Scientist: The target is the double-headed protease inhibitor of the submandibular gland, from Carnivora.

Target sequence: APPPVGDQAGGRKVDCFKYNTKGSAFACTRHERPVCGTDHRTYSNECMFCMLTQNKGFGVRILQDNECDIECTQYSDMCTMEYLPLCGSDGKNYSNKCLFCNAVMGSRGALFLAKHGQCQSP

Starting minibinder sequence: DDFEFFLKELRKVIKRAISKLKFKYKKLKKEYKEKIKKAKSEEEKVELLEEFVEEFNKEYGGSGSEIGNIAFFMFEKYPEKREEILAVVFN

Predicted complex (target, then binder):
Amino acid sequence: APPPVGDQAGGRKVDCFKYNTKGSAFACTRHERPVCGTDHRTYSNECMFCMLTQNKGFGVRILQDNECDIECTQYSDMCTMEYLPLCGSDGKNYSNKCLFCNAVMGSRGALFLAKHGQCQSP
Amino acid sequence: DDFEFFLKELRKVIKRAISKLKFKYKKLKKEYKEKIKKAKSEEEKVELLEEFVEEFNKEYGGSGSEIGNIAFFMFEKYPEKREEILAVVFN
């Protein structure tokens, strides 16, 4: 069936029910099949994505079926003044990765990368 | 064995959580480390881990959920290694 309206809000939705999310024996393994969530974290595989995100209360989706291009795993109190802009899914320009990732980590999954460079760039 | 893989994943989740919340995490961890020492049963240890996750989650918006999700999965899958799992959570 064709995708519903609005499914282009960021990434693809995963059917996590197949991985048993209630604390029973999971089928998760150490198989390296990395995926990038819309929270800009690289997960070792889809099963681990589902296990770790199941209770977040917002819809984390898979942004791409590889490691993240932009990885946001640590918050930084002090970002440098580098200028390598990123466009957020909120339509705002972020001056660099450090600032973007701080915003991502504060956003509860509402913010992810729309594109590299400024939002208005061709 | 997959246990070391999941232990590494647990460490990554904790490291991420403390990058935002170092001071409060250290206080909470110290409190629960003492409570875990005094626990008399495996059931009490599970309850204390549940309390820890809930307290952390109240303060820090969902980061405790990730710790709980993997720690309780590991508790169920590796009941003979629960002390090692708790050591990683509470140092």

Colleague: All structures and effects here are computed, not measured, with each design judged at its predicted interface.

Scientist: What does F to E at binder position 73 do?

Colleague: It is predicted to destabilize the complex relative to the starting design, our reference. In helix 4, F73 lies against target M51. Glutamate touches target F26 instead, and binder N69 loses its hydrogen bond to the target's L52 backbone. A charged group probably suits this nonpolar patch poorly.

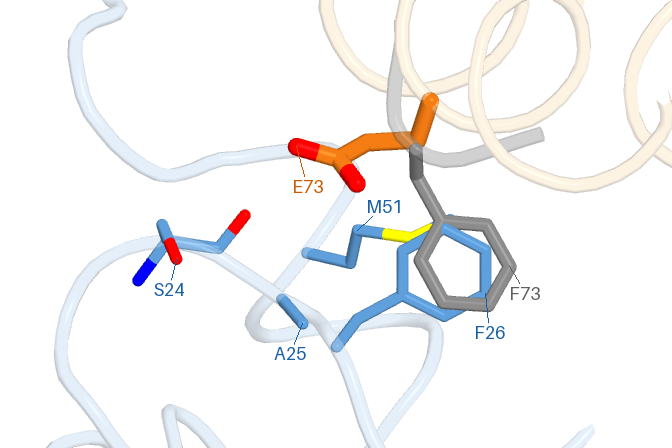
F to E at position 73 near target F26 and M51, with the old side chain gray, the new one orange and target residues blue. Dashes in these pictures mark polar contacts in a single prediction; the discussion ignores those that don't recur across predictions.

Scientist: And N to Y at position 69, with E to K at 76?

Colleague: The computed effect is neutral, so the reference stands. Y69 keeps the hydrogen bond to target N55 but gives up those to the M51 and L52 backbone, resting against M51, Q54 and N55. Binder K76 only grazes the target. New packing may offset the lost bonds.

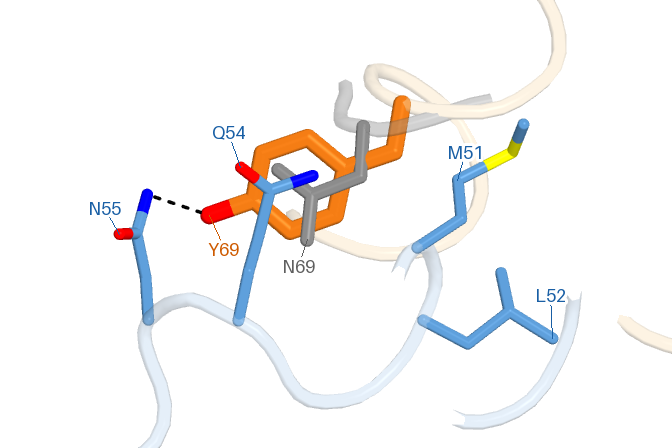
N to Y at position 69, with target M51, L52, Q54 and N55.

Scientist: How about K to E at position 15 and E to I at 66?

Colleague: That mutant is predicted to destabilize the complex severely, with no reliable binding arrangement. Binder K15 only brushes target Q74, whereas E66 forms salt bridges with target R41 and K56. Isoleucine cannot pair with those charges, a plausible cause, though the substitutions aren't separated.

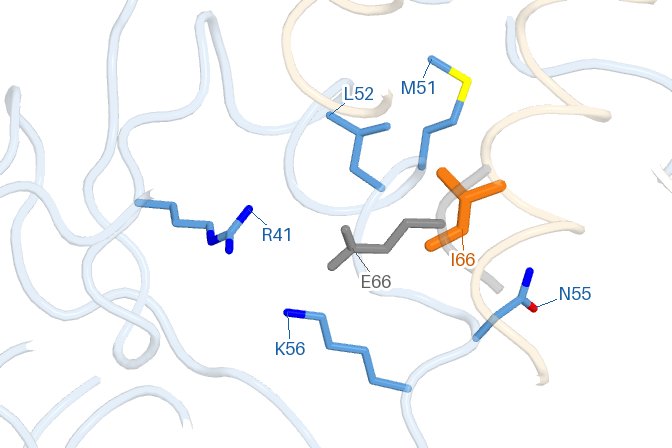
E to I at position 66, with target R41, L52 and K56.

Scientist: What about F to V at position 5?

Colleague: It is computed to be strongly unfavorable, and the binder's placement becomes uncertain. From helix 1, F5 nestles against target R30, S44 and M48. Valine is also hydrophobic, but probably too short to span that surface.

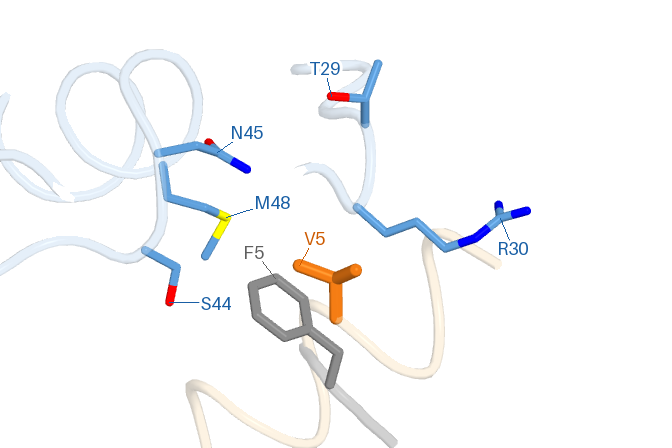
F to V at position 5, with target R30, S44 and M48.

Scientist: And K to R at position 15?

Colleague: Predicted stability is essentially unchanged, and the reference stays. Arginine keeps the charge and trades a glancing touch on target Q74 for no lasting contact, so little seems to be at stake.

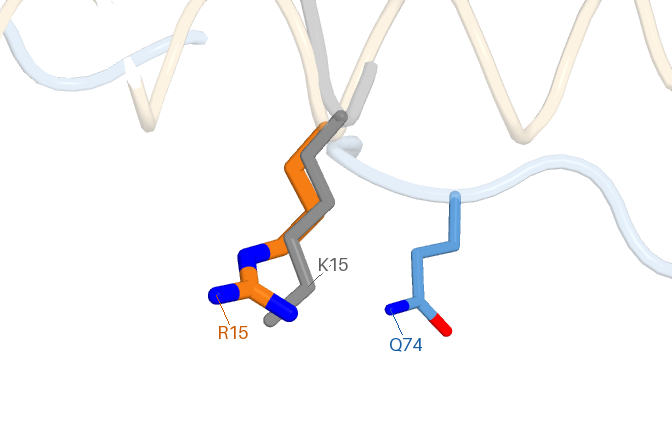
K to R at position 15, with target Q74.

Scientist: What happens with R to Y at position 16 and K to L at 20?

Colleague: The pair is predicted to stabilize the complex and becomes the reference. Both sit in helix 1. R16 holds a positive charge close to target R41 and K56; tyrosine removes it while still lying against R41, T73 and M105. L20 loses lysine's hydrogen bond to the target's M105 backbone but keeps the packing there. Less repulsion and a better nonpolar match could both contribute.

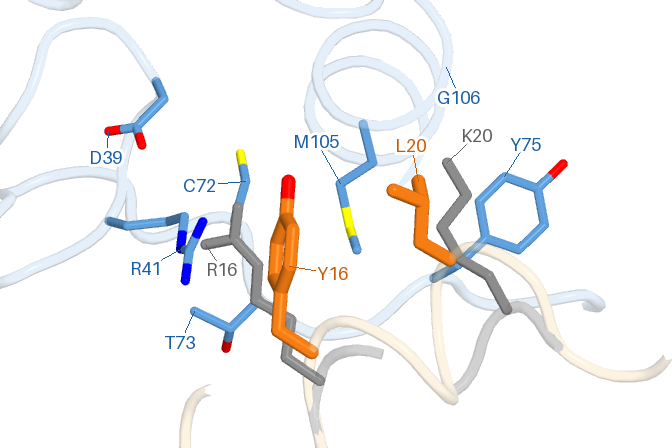
R to Y at position 16 and K to L at 20, with target R41, T73 and M105.

Scientist: Take F to L at position 5, F to I at 6 and E to L at 66.

Colleague: Together they are computed to be highly unfavorable, leaving no dependable model of the complex. The binder loses the rings that cover target M48 and its neighbors, plus the acid that pairs with R41 and K56. Any of these losses might be responsible.

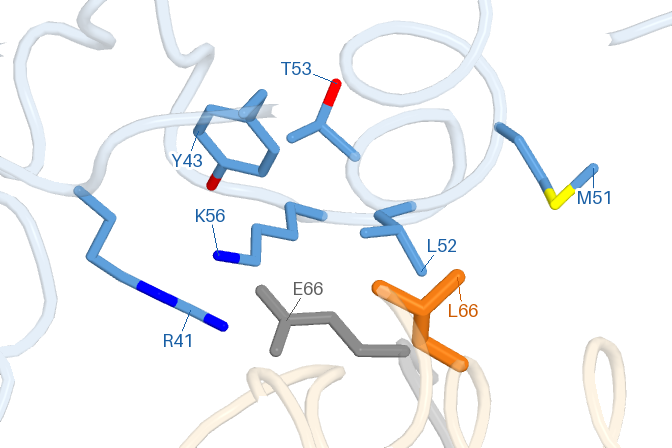
E to L at position 66, laid onto the earlier design's pose, with target R41, L52 and K56.

Scientist: What of F to M at position 6, Y to N at 60 and F to M at 73?

Colleague: This mutant is predicted to destabilize the complex. Binder M6 holds target M48 but lets go of C28, N60 lacks tyrosine's contact with target R108, and M73 moves from target M51 to A25. Binder I70 also leaves M51. Losing broad aromatic surfaces probably thins the packing, despite a new hydrogen bond from binder K12 to target S44.

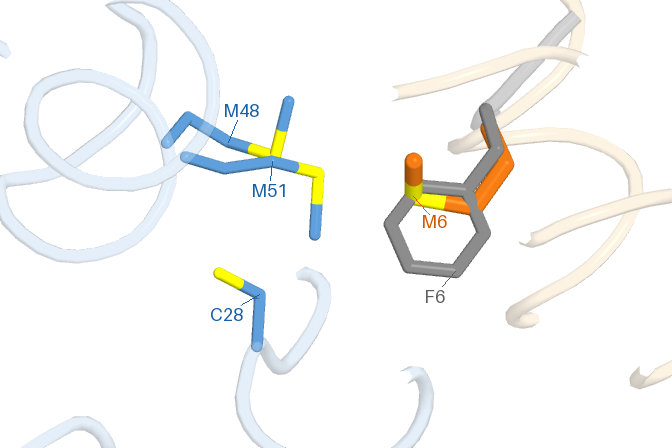
F to M at position 6, with target C28, M48 and M51.

Scientist: And E to W at position 66, with K to W at 77?

Colleague: The computed effect is unfavorable. W66 forfeits the salt bridges and only skims target R41 and L52. Binder W77 settles against target A25, which apparently doesn't compensate.

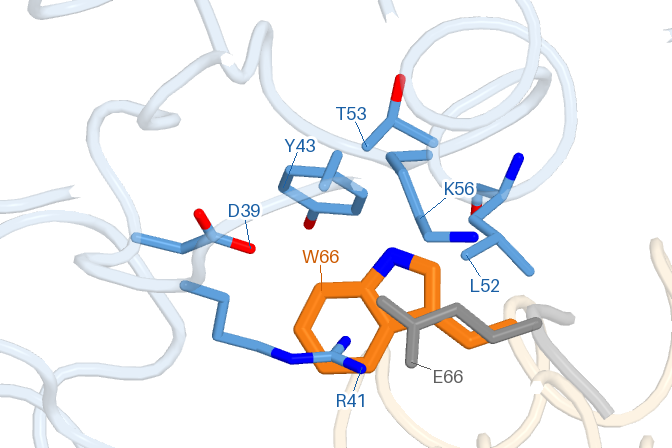
E to W at position 66, with target R41, L52 and K56.

Scientist: How does E to K at positions 47 and 50, with F to I at 75, fare?

Colleague: It is computed to be favorable, and all three substitutions enter the reference. These binder positions, in helices 3 and 4, have no persistent target contact before or after, so contacts don't explain the gain. Overall charge or the binder's own fold might be involved.

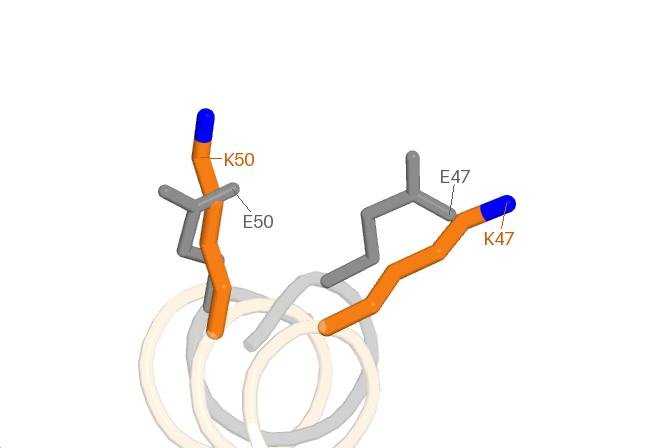
E to K at positions 47 and 50, with no target residue close enough to draw.

Scientist: What about E to V at position 9 and S to Y at 65?

Colleague: No real change in stability is predicted, so we keep the reference. V9 loses glutamate's hydrogen bond to target S44, keeps M48 and reaches L52, while Y65 leans on target N55. However, binder F6 slips off target C28, and V13 off L52. Gains and losses seem to cancel.

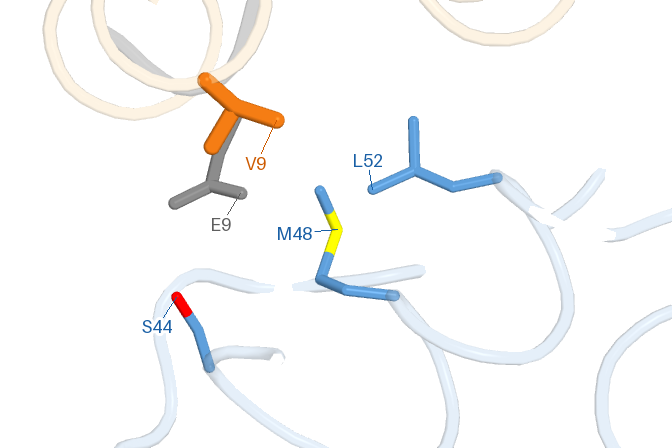
E to V at position 9, with target S44, M48 and L52.

Scientist: And E to Y at position 9, with Y to Q at 16?

Colleague: They are predicted to destabilize the complex. Y9 hydrogen-bonds to target S44 and lies against M48 and L52, while Q16 keeps tyrosine's partners and adds a hydrogen bond to target R41. Yet binder V13 loses target L52, and N69 loses Q54. Those losses, or the missing ring at 16, may outweigh the added bonds.

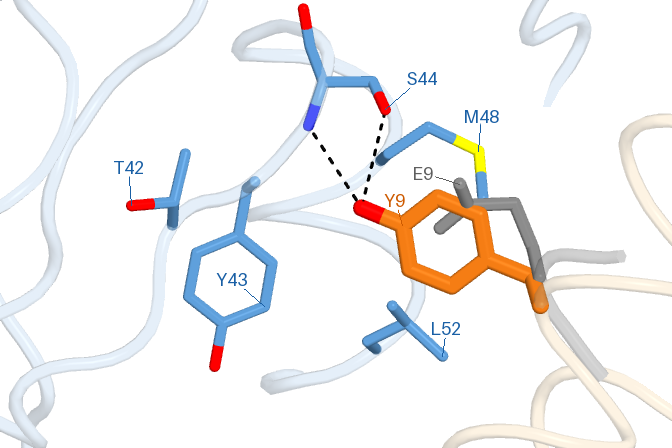
E to Y at position 9, with target S44, M48 and L52.

Scientist: What comes of D to E at position 2, Y to H at 16 and S to T at 19?

Colleague: The combination is computed to be unfavorable. The longer E2 loses aspartate's salt bridge to target R30. H16 hydrogen-bonds to target R41 but no longer covers T73 and M105. T19 touches target Q74 and drops serine's hydrogen bond to the Y75 backbone. Each modest swap costs a contact, so none can be singled out.

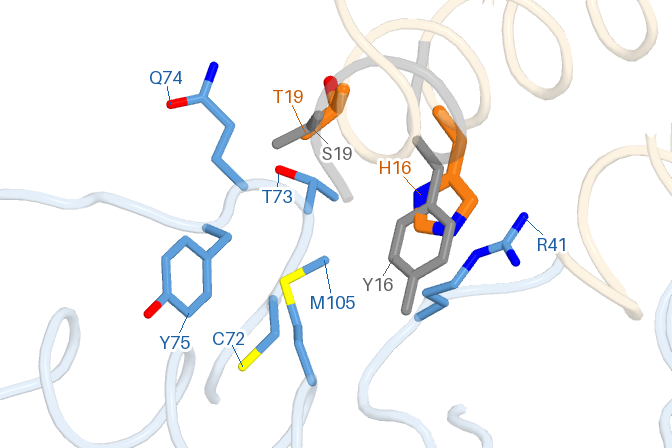
Y to H at position 16 and S to T at 19, with target R41, T73, Q74, Y75 and M105.

Scientist: And F to G at position 23?

Colleague: This substitution is predicted to stabilize the complex and is carried into the reference. Neither residue, at the start of binder helix 2, stays in touch with the target, so contacts offer no explanation. Glycine might ease the turn between helices.

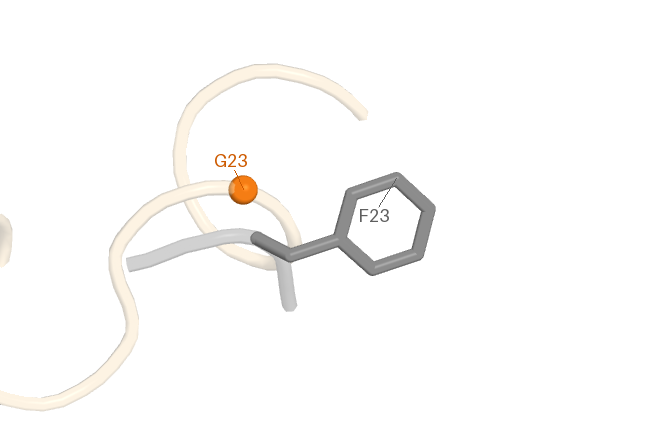
F to G at position 23, with no target residue close enough to draw.

Scientist: What does E to Y at position 66 do?

Colleague: It is computed to be unfavorable. Glutamate sits near the like charge of target D39; tyrosine hydrogen-bonds to that residue and lies against R41, L52 and T53. But the salt bridges to R41 and K56 vanish, as does binder Y60's backbone hydrogen bond with target R108. This lone substitution suggests charge pairing matters more here than added packing, consistent with the isoleucine, leucine and tryptophan mutants.

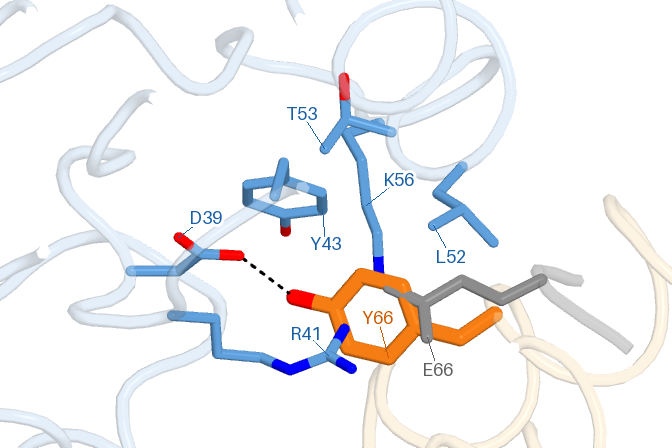
E to Y at position 66, with target D39, R41, L52, T53 and K56.

Scientist: And E to K at position 4, with I to K at 18?

Colleague: The computed effect is neutral, and the reference is retained. Neither helix 1 position engages the target before or after, though the bond between binder Y60 and target R108 is lost. Added positive charge doesn't appear to be a general benefit.

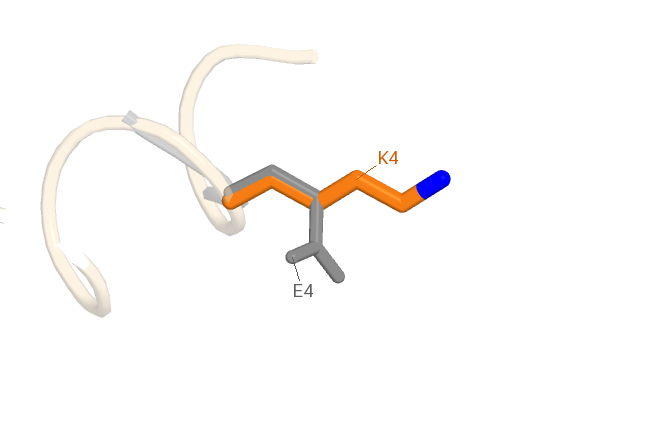
E to K at position 4, with no target residue close enough to draw.

Scientist: Which design is best overall?

Colleague: The one carrying Y16, L20, G23, K47, K50 and I75. It is predicted to stabilize the complex greatly relative to the start, with a confidently modelled interface.

Final sequence: DDFEFFLKELRKVIKYAISLLKGKYKKLKKEYKEKIKKAKSEEEKVKLLKEFVEEFNKEYGGSGSEIGNIAFFMIEKYPEKREEILAVVFN

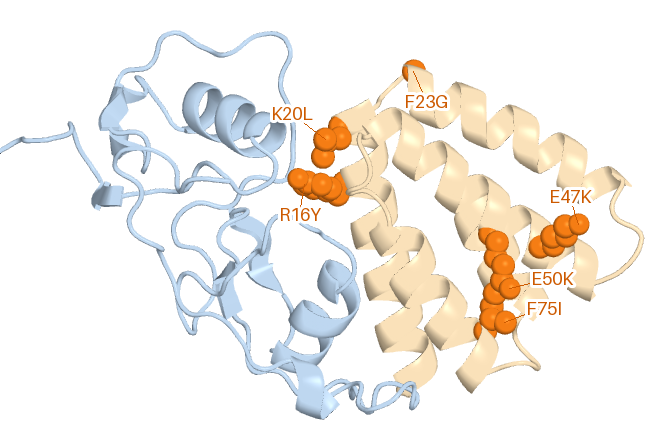
The whole final complex, with the target pale blue, the binder pale orange and side chains that differ from the start as orange spheres.

Scientist: So what does this target want from a binder?

Colleague: The predictions favor hydrophobic cover from helices 1 and 4 over target M48, M51 and L52: phenylalanines at binder positions 5, 6 and 73, supported by V13 and I70. They favor glutamate at 66, facing target R41 and K56, and the uncharged pair Y16 and L20 against target M105. Binder D2 pairs with target R30, and S19 bonds to the Y75 backbone, though neither is changed alone. Positions 9 and 69 appear more tolerant, and residues outside the interface can matter too.

The predictions argue against shrinking F5, putting an acid at 73 or trading away the charge at 66. More tentatively, they disfavor positive or smaller polar side chains at 16.